# Designing a minibinder against FlgN

The target was FlgN, a bacterial flagellar export chaperone. The binding site was a long, mostly helical surface mixing hydrophobic patches with polar and charged side chains.

Target sequence: MNPSTTMMKMNKASDGRGPLDADRLDELLGRLEDEHAVLLGLAHEHKAALTEANVESLKRITMQTSEVLMRIARIERERQALIARQGQPIDTLDQLLDRFGADDRERIAQRRTRLRELIERVRDEQLAVKQASEQLANHMKGLMKQVSASLSHAGTYSRGGTVDTGRSQVVSGLDTVQ

The starting binder had 76 residues: MKEIIEEIIEFSSEDEEGESAVEKVEELLELLEELEEEDDDDSDEIEWLKEAAKQLAEQVPLQAEYAKIQKEITKS

All structures and effects on binding were computed, not measured. Each round made three swaps in the template, the best design so far, so no outcome isolated a single swap. At the outset, the binder engaged FlgN through its third helix and tail.

## 1. E51R, Q55M, E58T

With E51R, Q55M and E58T, predicted affinity was lower. Binder E51 had formed a salt bridge with target K59, whereas the arginine paired with target E56. Binder M55 still packed against target L58 and K59, and position 58 still only grazed target T62. Farther off, binder I73 lost its backbone hydrogen bond to target R112. The new charge pair apparently did not cover the losses.

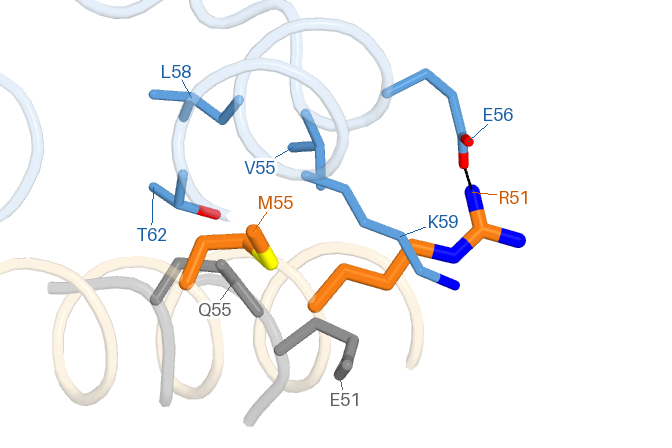
Binder Q55M and E51R near target V55, E56, L58 and K59, with old side chains gray, new ones orange and target residues blue. Dashes in these pictures mark polar contacts in a single prediction; the description keeps to bonds found in a majority of the models.

## 2. A21V, E38I, L62N

The swaps A21V, E38I and L62N improved predicted binding. In the binder's second helix, positions 21 and 38 had made no lasting contact; now valine lay against target K130 and isoleucine against target L151. In the third helix, N62 kept the leucine's packing with target T65, S66 and L69 and added a hydrogen bond to the backbone of target T62.

Binder E17 and S20 also gained hydrogen bonds, to target K130 and E134 respectively. Recruiting the second helix probably outweighed losses such as the E51 salt bridge. This design became the template.

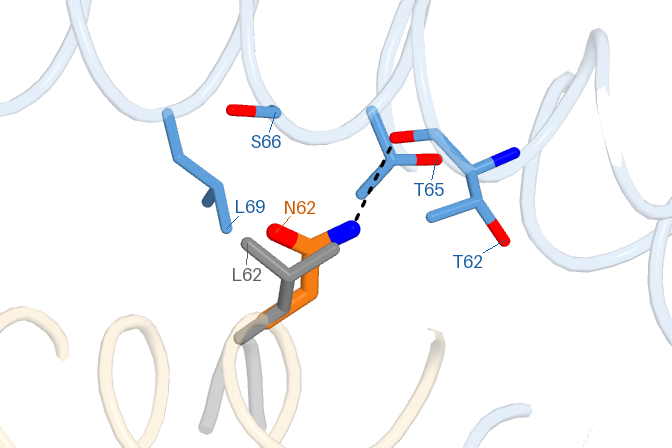
Binder L62N beside target T62, T65, S66 and L69.

## 3. D39L, W48Y, Q55V

Combining D39L, W48Y and Q55V made a far poorer predicted binder. Binder W48 had spanned target A53, V55 and M140, but the smaller tyrosine reached only V55, suggesting that this hydrophobic patch suited a broad ring. Binder L39 lost the aspartate's contact with target L151, while valine at position 55 kept the glutamine's partners.

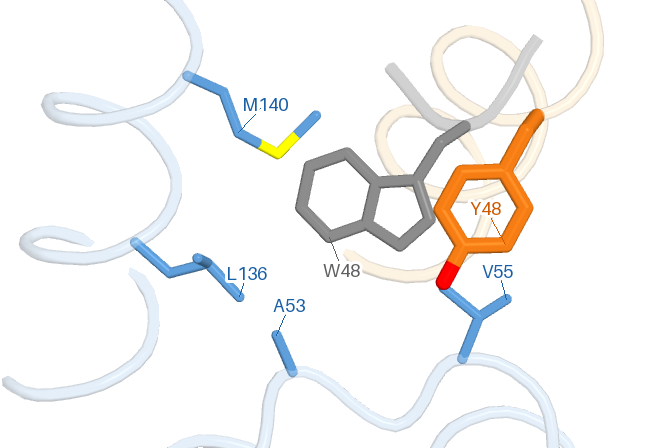
Binder W48Y among target A53, V55, L136 and M140.

## 4. K24R, Q59R, I73M

The design carrying K24R, Q59R and I73M ranked much lower. The binder shifted, and its R24 gave up the lysine's packing on target A137 and hydrogen bond to N138. Binder Q59 had hydrogen-bonded to target H46 and S133; arginine kept only the S133 bond. Binder M73 reached target L32 and H36 but left L115 and R112.

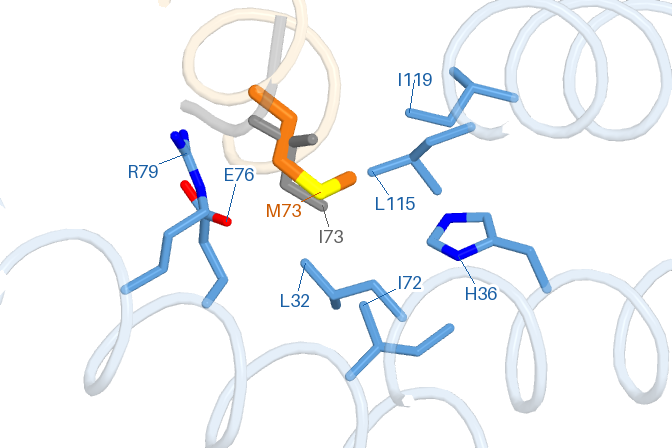
Binder I73M near target L32, H36, E76, L115 and I119.

## 5. W48L, A52W, Q59L

Predicted affinity was far lower after W48L, A52W and Q59L. Binder L48 retained only target V55, although the new W52 covered target A53, L136 and M140. Binder L59, whose side chain cannot hydrogen-bond, left target H46 and S133 for V129 and K130. Relocating the tryptophan seemingly could not offset the lost polar contacts and looser second helix.

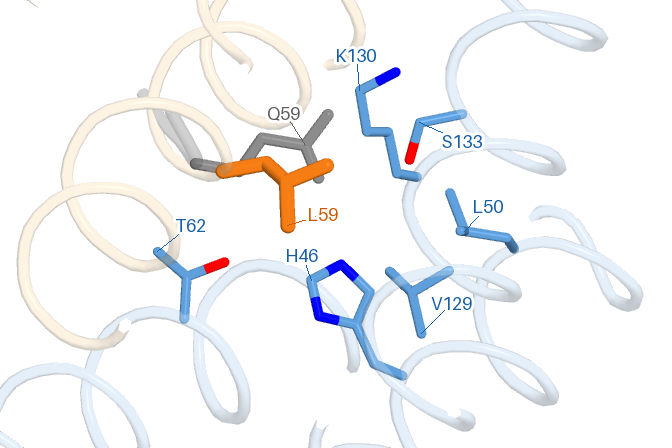
Binder Q59L with target H46, V129, K130 and S133.

## 6. E51V, N62L, I69L

Together, E51V, N62L and I69L reduced predicted binding. Restoring leucine at binder position 62 removed the hydrogen bond to the target T62 backbone, consistent with a useful role for the asparagine amide. Binder L69 kept target A73 but lost I72, and position 51 stayed against target V55.

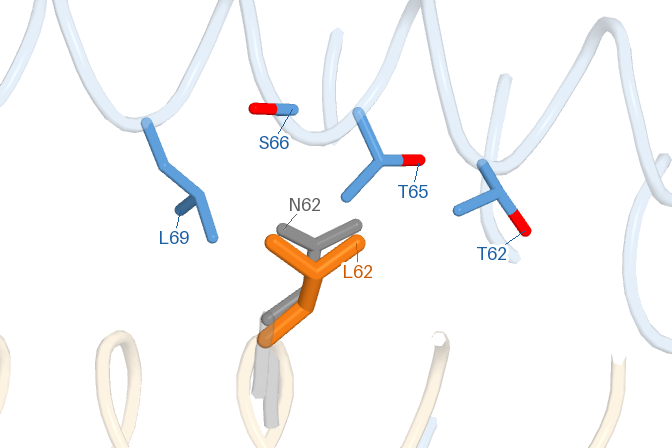
Binder N62L alongside target T62, T65, S66 and L69.

## 7. L28Q, L31F, Q59R

The swaps L28Q, L31F and Q59R were predicted to destabilize the complex greatly. Binder L28 had packed against target A137, M140, K141 and M144, with binder L31 sharing the last two. The binder moved, and none of the three new side chains held a stable contact. A polar amide and a bulky ring may have suited this leucine-lined face poorly, though the loss of binder Q59 could also explain the result.

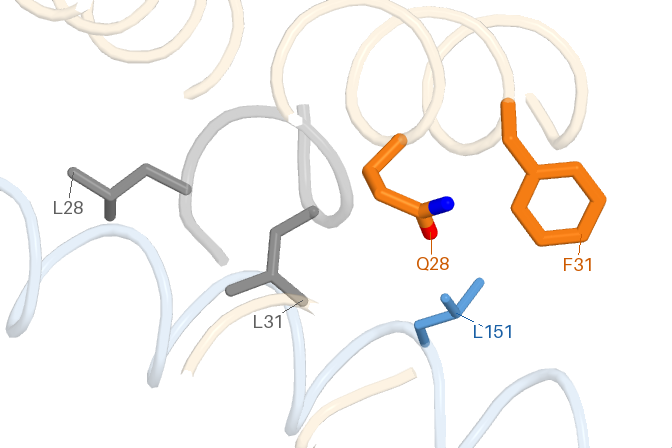
Binder L28Q and L31F with target L151, the old binder overlaid on the new pose.

## 8. E45L, Q59H, S76Q

With E45L, Q59H and S76Q, the design ranked lower. At the binder's tail, Q76 added hydrogen bonds to target R79, Q80 and I90. However, binder H59 rested against target H46 without either of the glutamine's hydrogen bonds, and binder L35 and I38 lost packing. Position 45 remained marginal. Extra bonds at an exposed terminus were probably worth less than the contacts surrendered.

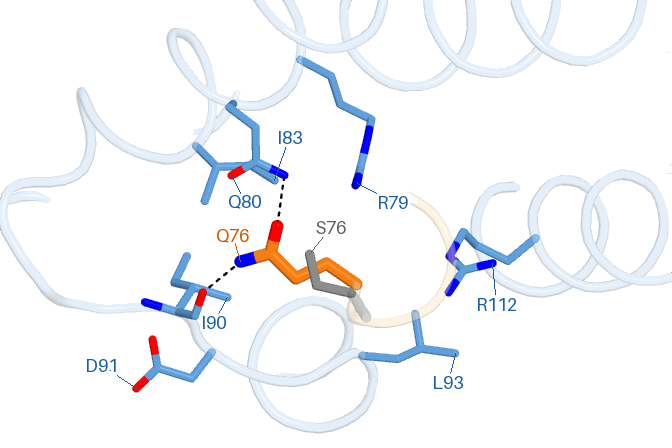
Binder S76Q near target R79, Q80, I90 and R112.

## 9. L35M, E45Q, L56Y

Predicted binding was sharply reduced by L35M, E45Q and L56Y. Binder L56 had nestled among target S133, L136, A137 and M140. Tyrosine found no lasting partner and the binder shifted, perhaps because the ring was too large. Binder M35 kept target M144 but lost S148, and Q45 lost the glutamate's faint contact with target V147.

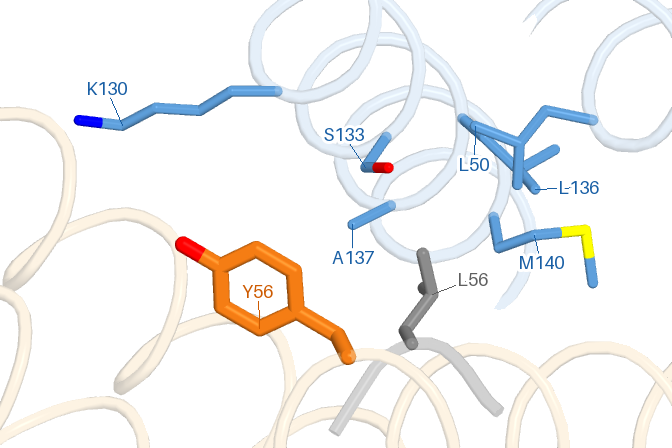
Binder L56Y near target S133, L136, A137 and M140.

## 10. E17R, L32F, I73A

Introducing E17R, L32F and I73A gave a much poorer predicted binder. The complex could not be modelled reliably, so the new contacts were unknown. In the template, binder E17 had bonded to target K130, L32 had touched target M144, and I73 had packed against target E76, L115 and I119. Alanine was plausibly too small for that last site.

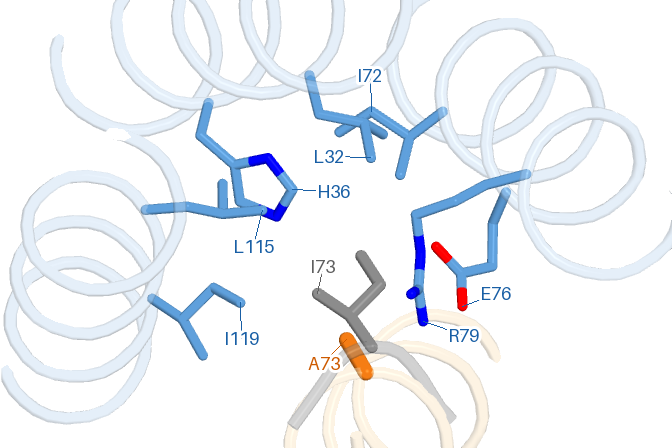
Binder I73A with target E76, L115 and I119.

## 11. E17Q, I69R, I73E

The E17Q, I69R and I73E variant ranked far lower. Again, no trustworthy arrangement emerged. Charges had replaced two binder isoleucines, one facing target I72 and A73, the other L115 and I119. Burying charge is costly, and binder E73 might also have repelled target E76, but these explanations remained conjecture.

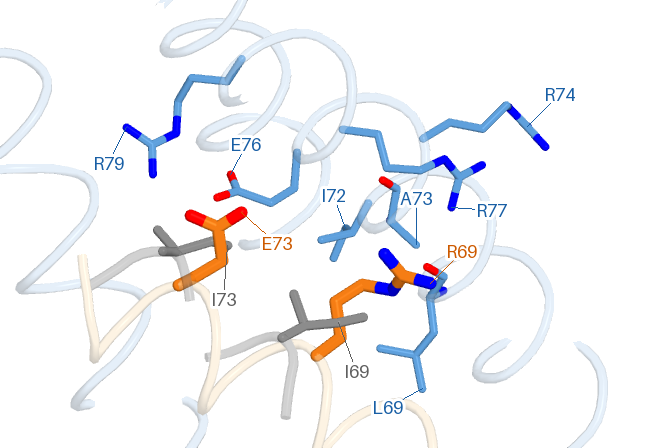
Binder I73E and I69R near target I72, A73 and E76, the variant overlaid on the earlier design's pose.

## 12. L49Y, E51V, K75N

After L49Y, E51V and K75N, predicted affinity was much lower. Binder L49 had packed against target M140, L143 and M144. Tyrosine lost M144 and hydrogen-bonded to target H139; its hydroxyl may have favored a different placement. In the shifted complex, binder V51 moved from target V55 to L58 and K59, N75 stayed peripheral, and binder E17, S20 and K24 lost contacts.

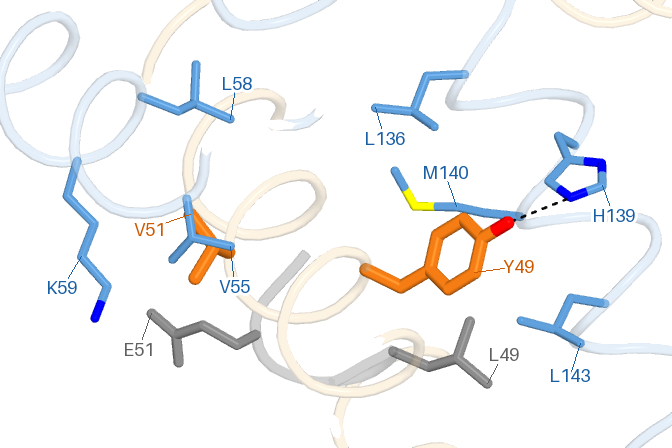
Binder L49Y and E51V near target V55, K59, H139, M140 and L143.

## 13. S20W, E51L, Q70F

The set S20W, E51L and Q70F was predicted to destabilize the complex. Binder W20 packed against target K130 and E134 but gave up the serine's hydrogen bond to E134. Binder F70 added target R123 to its contact with I119, while nearby Y66 lost its hydrogen bond to target H36. Binder L51 only brushed target V55. The added bulk apparently did not repay the lost polar contacts.

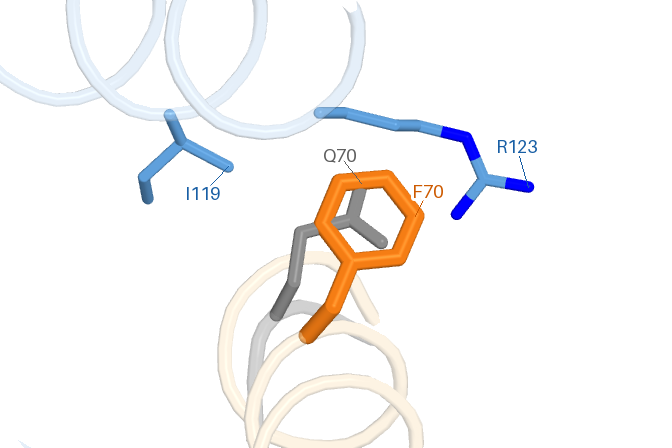
Binder Q70F beside target I119 and R123.

## 14. V21L, L32Y, I73M

Swapping in V21L, L32Y and I73M yielded a poorer predicted binder. Binder L21 extended from target K130 to S133 and E134, but Y32 scarcely met target M144, where leucine had packed. Binder M73 again reached target L32 and H36 and lacked the backbone bond to R112. Touching more residues did not ensure a better fit.

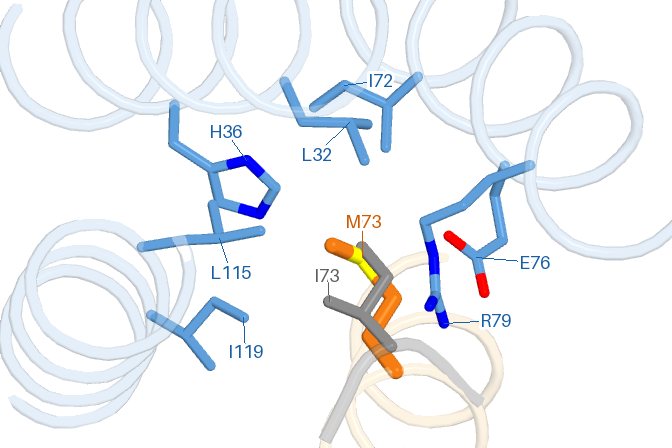
Binder I73M among target L32, H36, E76, L115 and I119.

## 15. Q59L, E65L, I73Q

With Q59L, E65L and I73Q, predicted binding was greatly reduced. Binder L59 again abandoned target H46 and S133. Binder Q73 gained a hydrogen bond to target H36 but lost L115, while position 65 still touched target L69. Polarity had left a polar site and entered a largely hydrophobic one, a likely double mismatch.

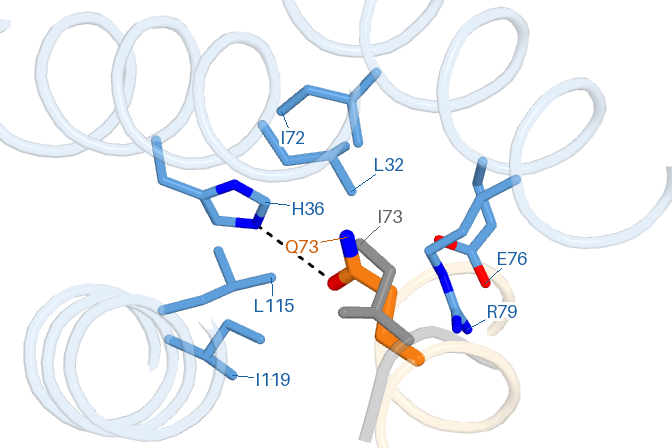
Binder I73Q near target H36, E76, L115 and I119.

## 16. V21K, I38V, Q55Y

The design with V21K, I38V and Q55Y ranked much lower. Binder K21 lost the valine's contact with target K130, possibly through charge repulsion, and the shorter V38 hardly reached target L151. Binder Y55 left target K59, added packing with L50 and L136, and hydrogen-bonded to H46. Those gains apparently could not replace the second helix's lost contacts.

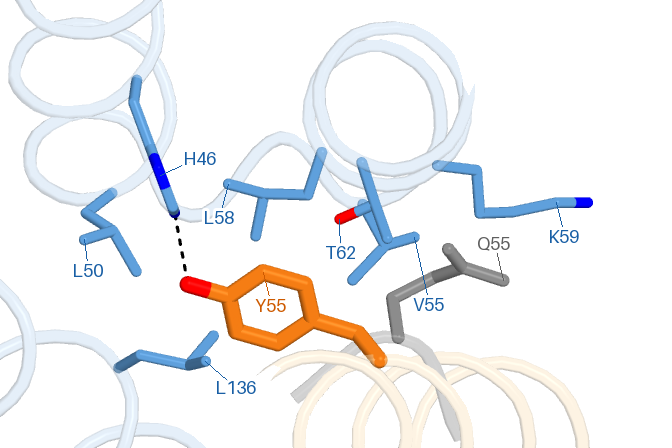
Binder Q55Y among target H46, L50, L58, K59 and L136.

## 17. G18Y, K24E, L49F

Predicted affinity was higher with G18Y, K24E and L49F. Binder G18, in a loop, had made no lasting contact; tyrosine packed against target K130 and hydrogen-bonded to the backbone of Q126 and K130. The charge reversal at binder position 24 exchanged a hydrogen bond to target N138 for a salt bridge with K141, a natural partner for glutamate.

Binder F49, lacking tyrosine's hydroxyl, kept target L143 and M144 but lost M140. Binder E51 regained its salt bridge with target K59, while Q59 kept its bond to target S133 but lost the one to H46. All three swaps were retained.

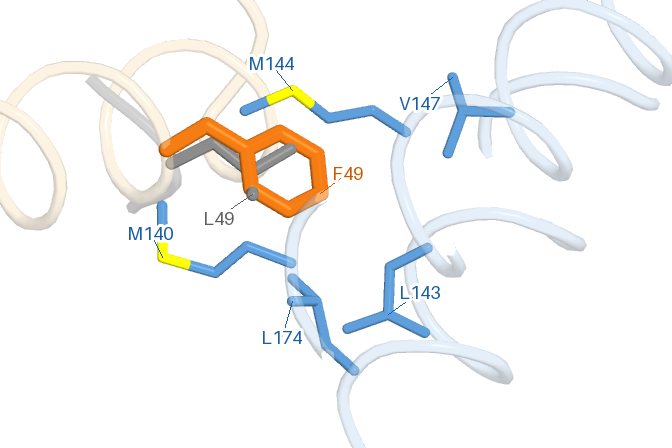
Binder L49F beside target M140, L143 and M144.

## What the predictions favored

The best design came from round 17 and combined A21V, E38I and L62N with G18Y, K24E and L49F. It ranked far higher than the start, with a confidently modelled interface.

Final sequence: MKEIIEEIIEFSSEDEEYESVVEEVEELLELLEELEEIDDDDSDEIEWFKEAAKQLAEQVPNQAEYAKIQKEITKS

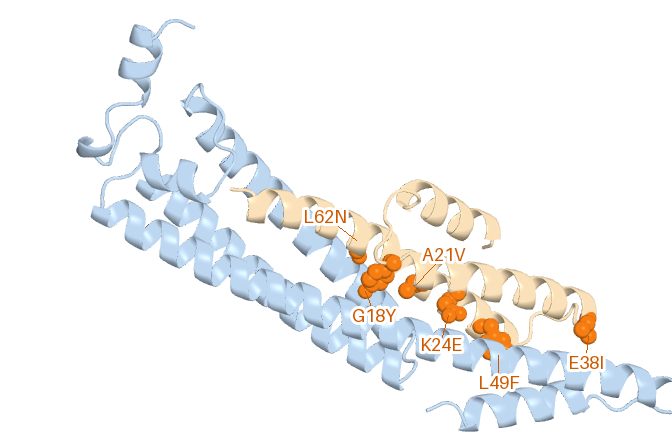
The final complex, with the target pale blue, the binder pale orange and side chains changed from the start as orange spheres.

The predictions favored a binder engaging FlgN with two helices. In its second helix, V21, leucines 28, 31, 32 and 35, and I38 supplied aliphatic packing along target K130 to L151. In its third, W48, F49 and L56 covered hydrophobic target residues including M140, L143, M144 and A137, while I69 and I73 met target A73, L115 and I119.

Polar groups were favored where they had specific partners: binder Y18 with the target backbone at Q126 and K130, S20 with target E134, E24 and E27 with target K141, Q59 with target S133, N62 with the target T62 backbone, and Y66 with target H36.

Although no swap was tested alone, the predictions argued against replacing binder Q59 or I73, shrinking W48, placing tyrosine at 49 or 56, or gaining local contacts at the expense of the second helix.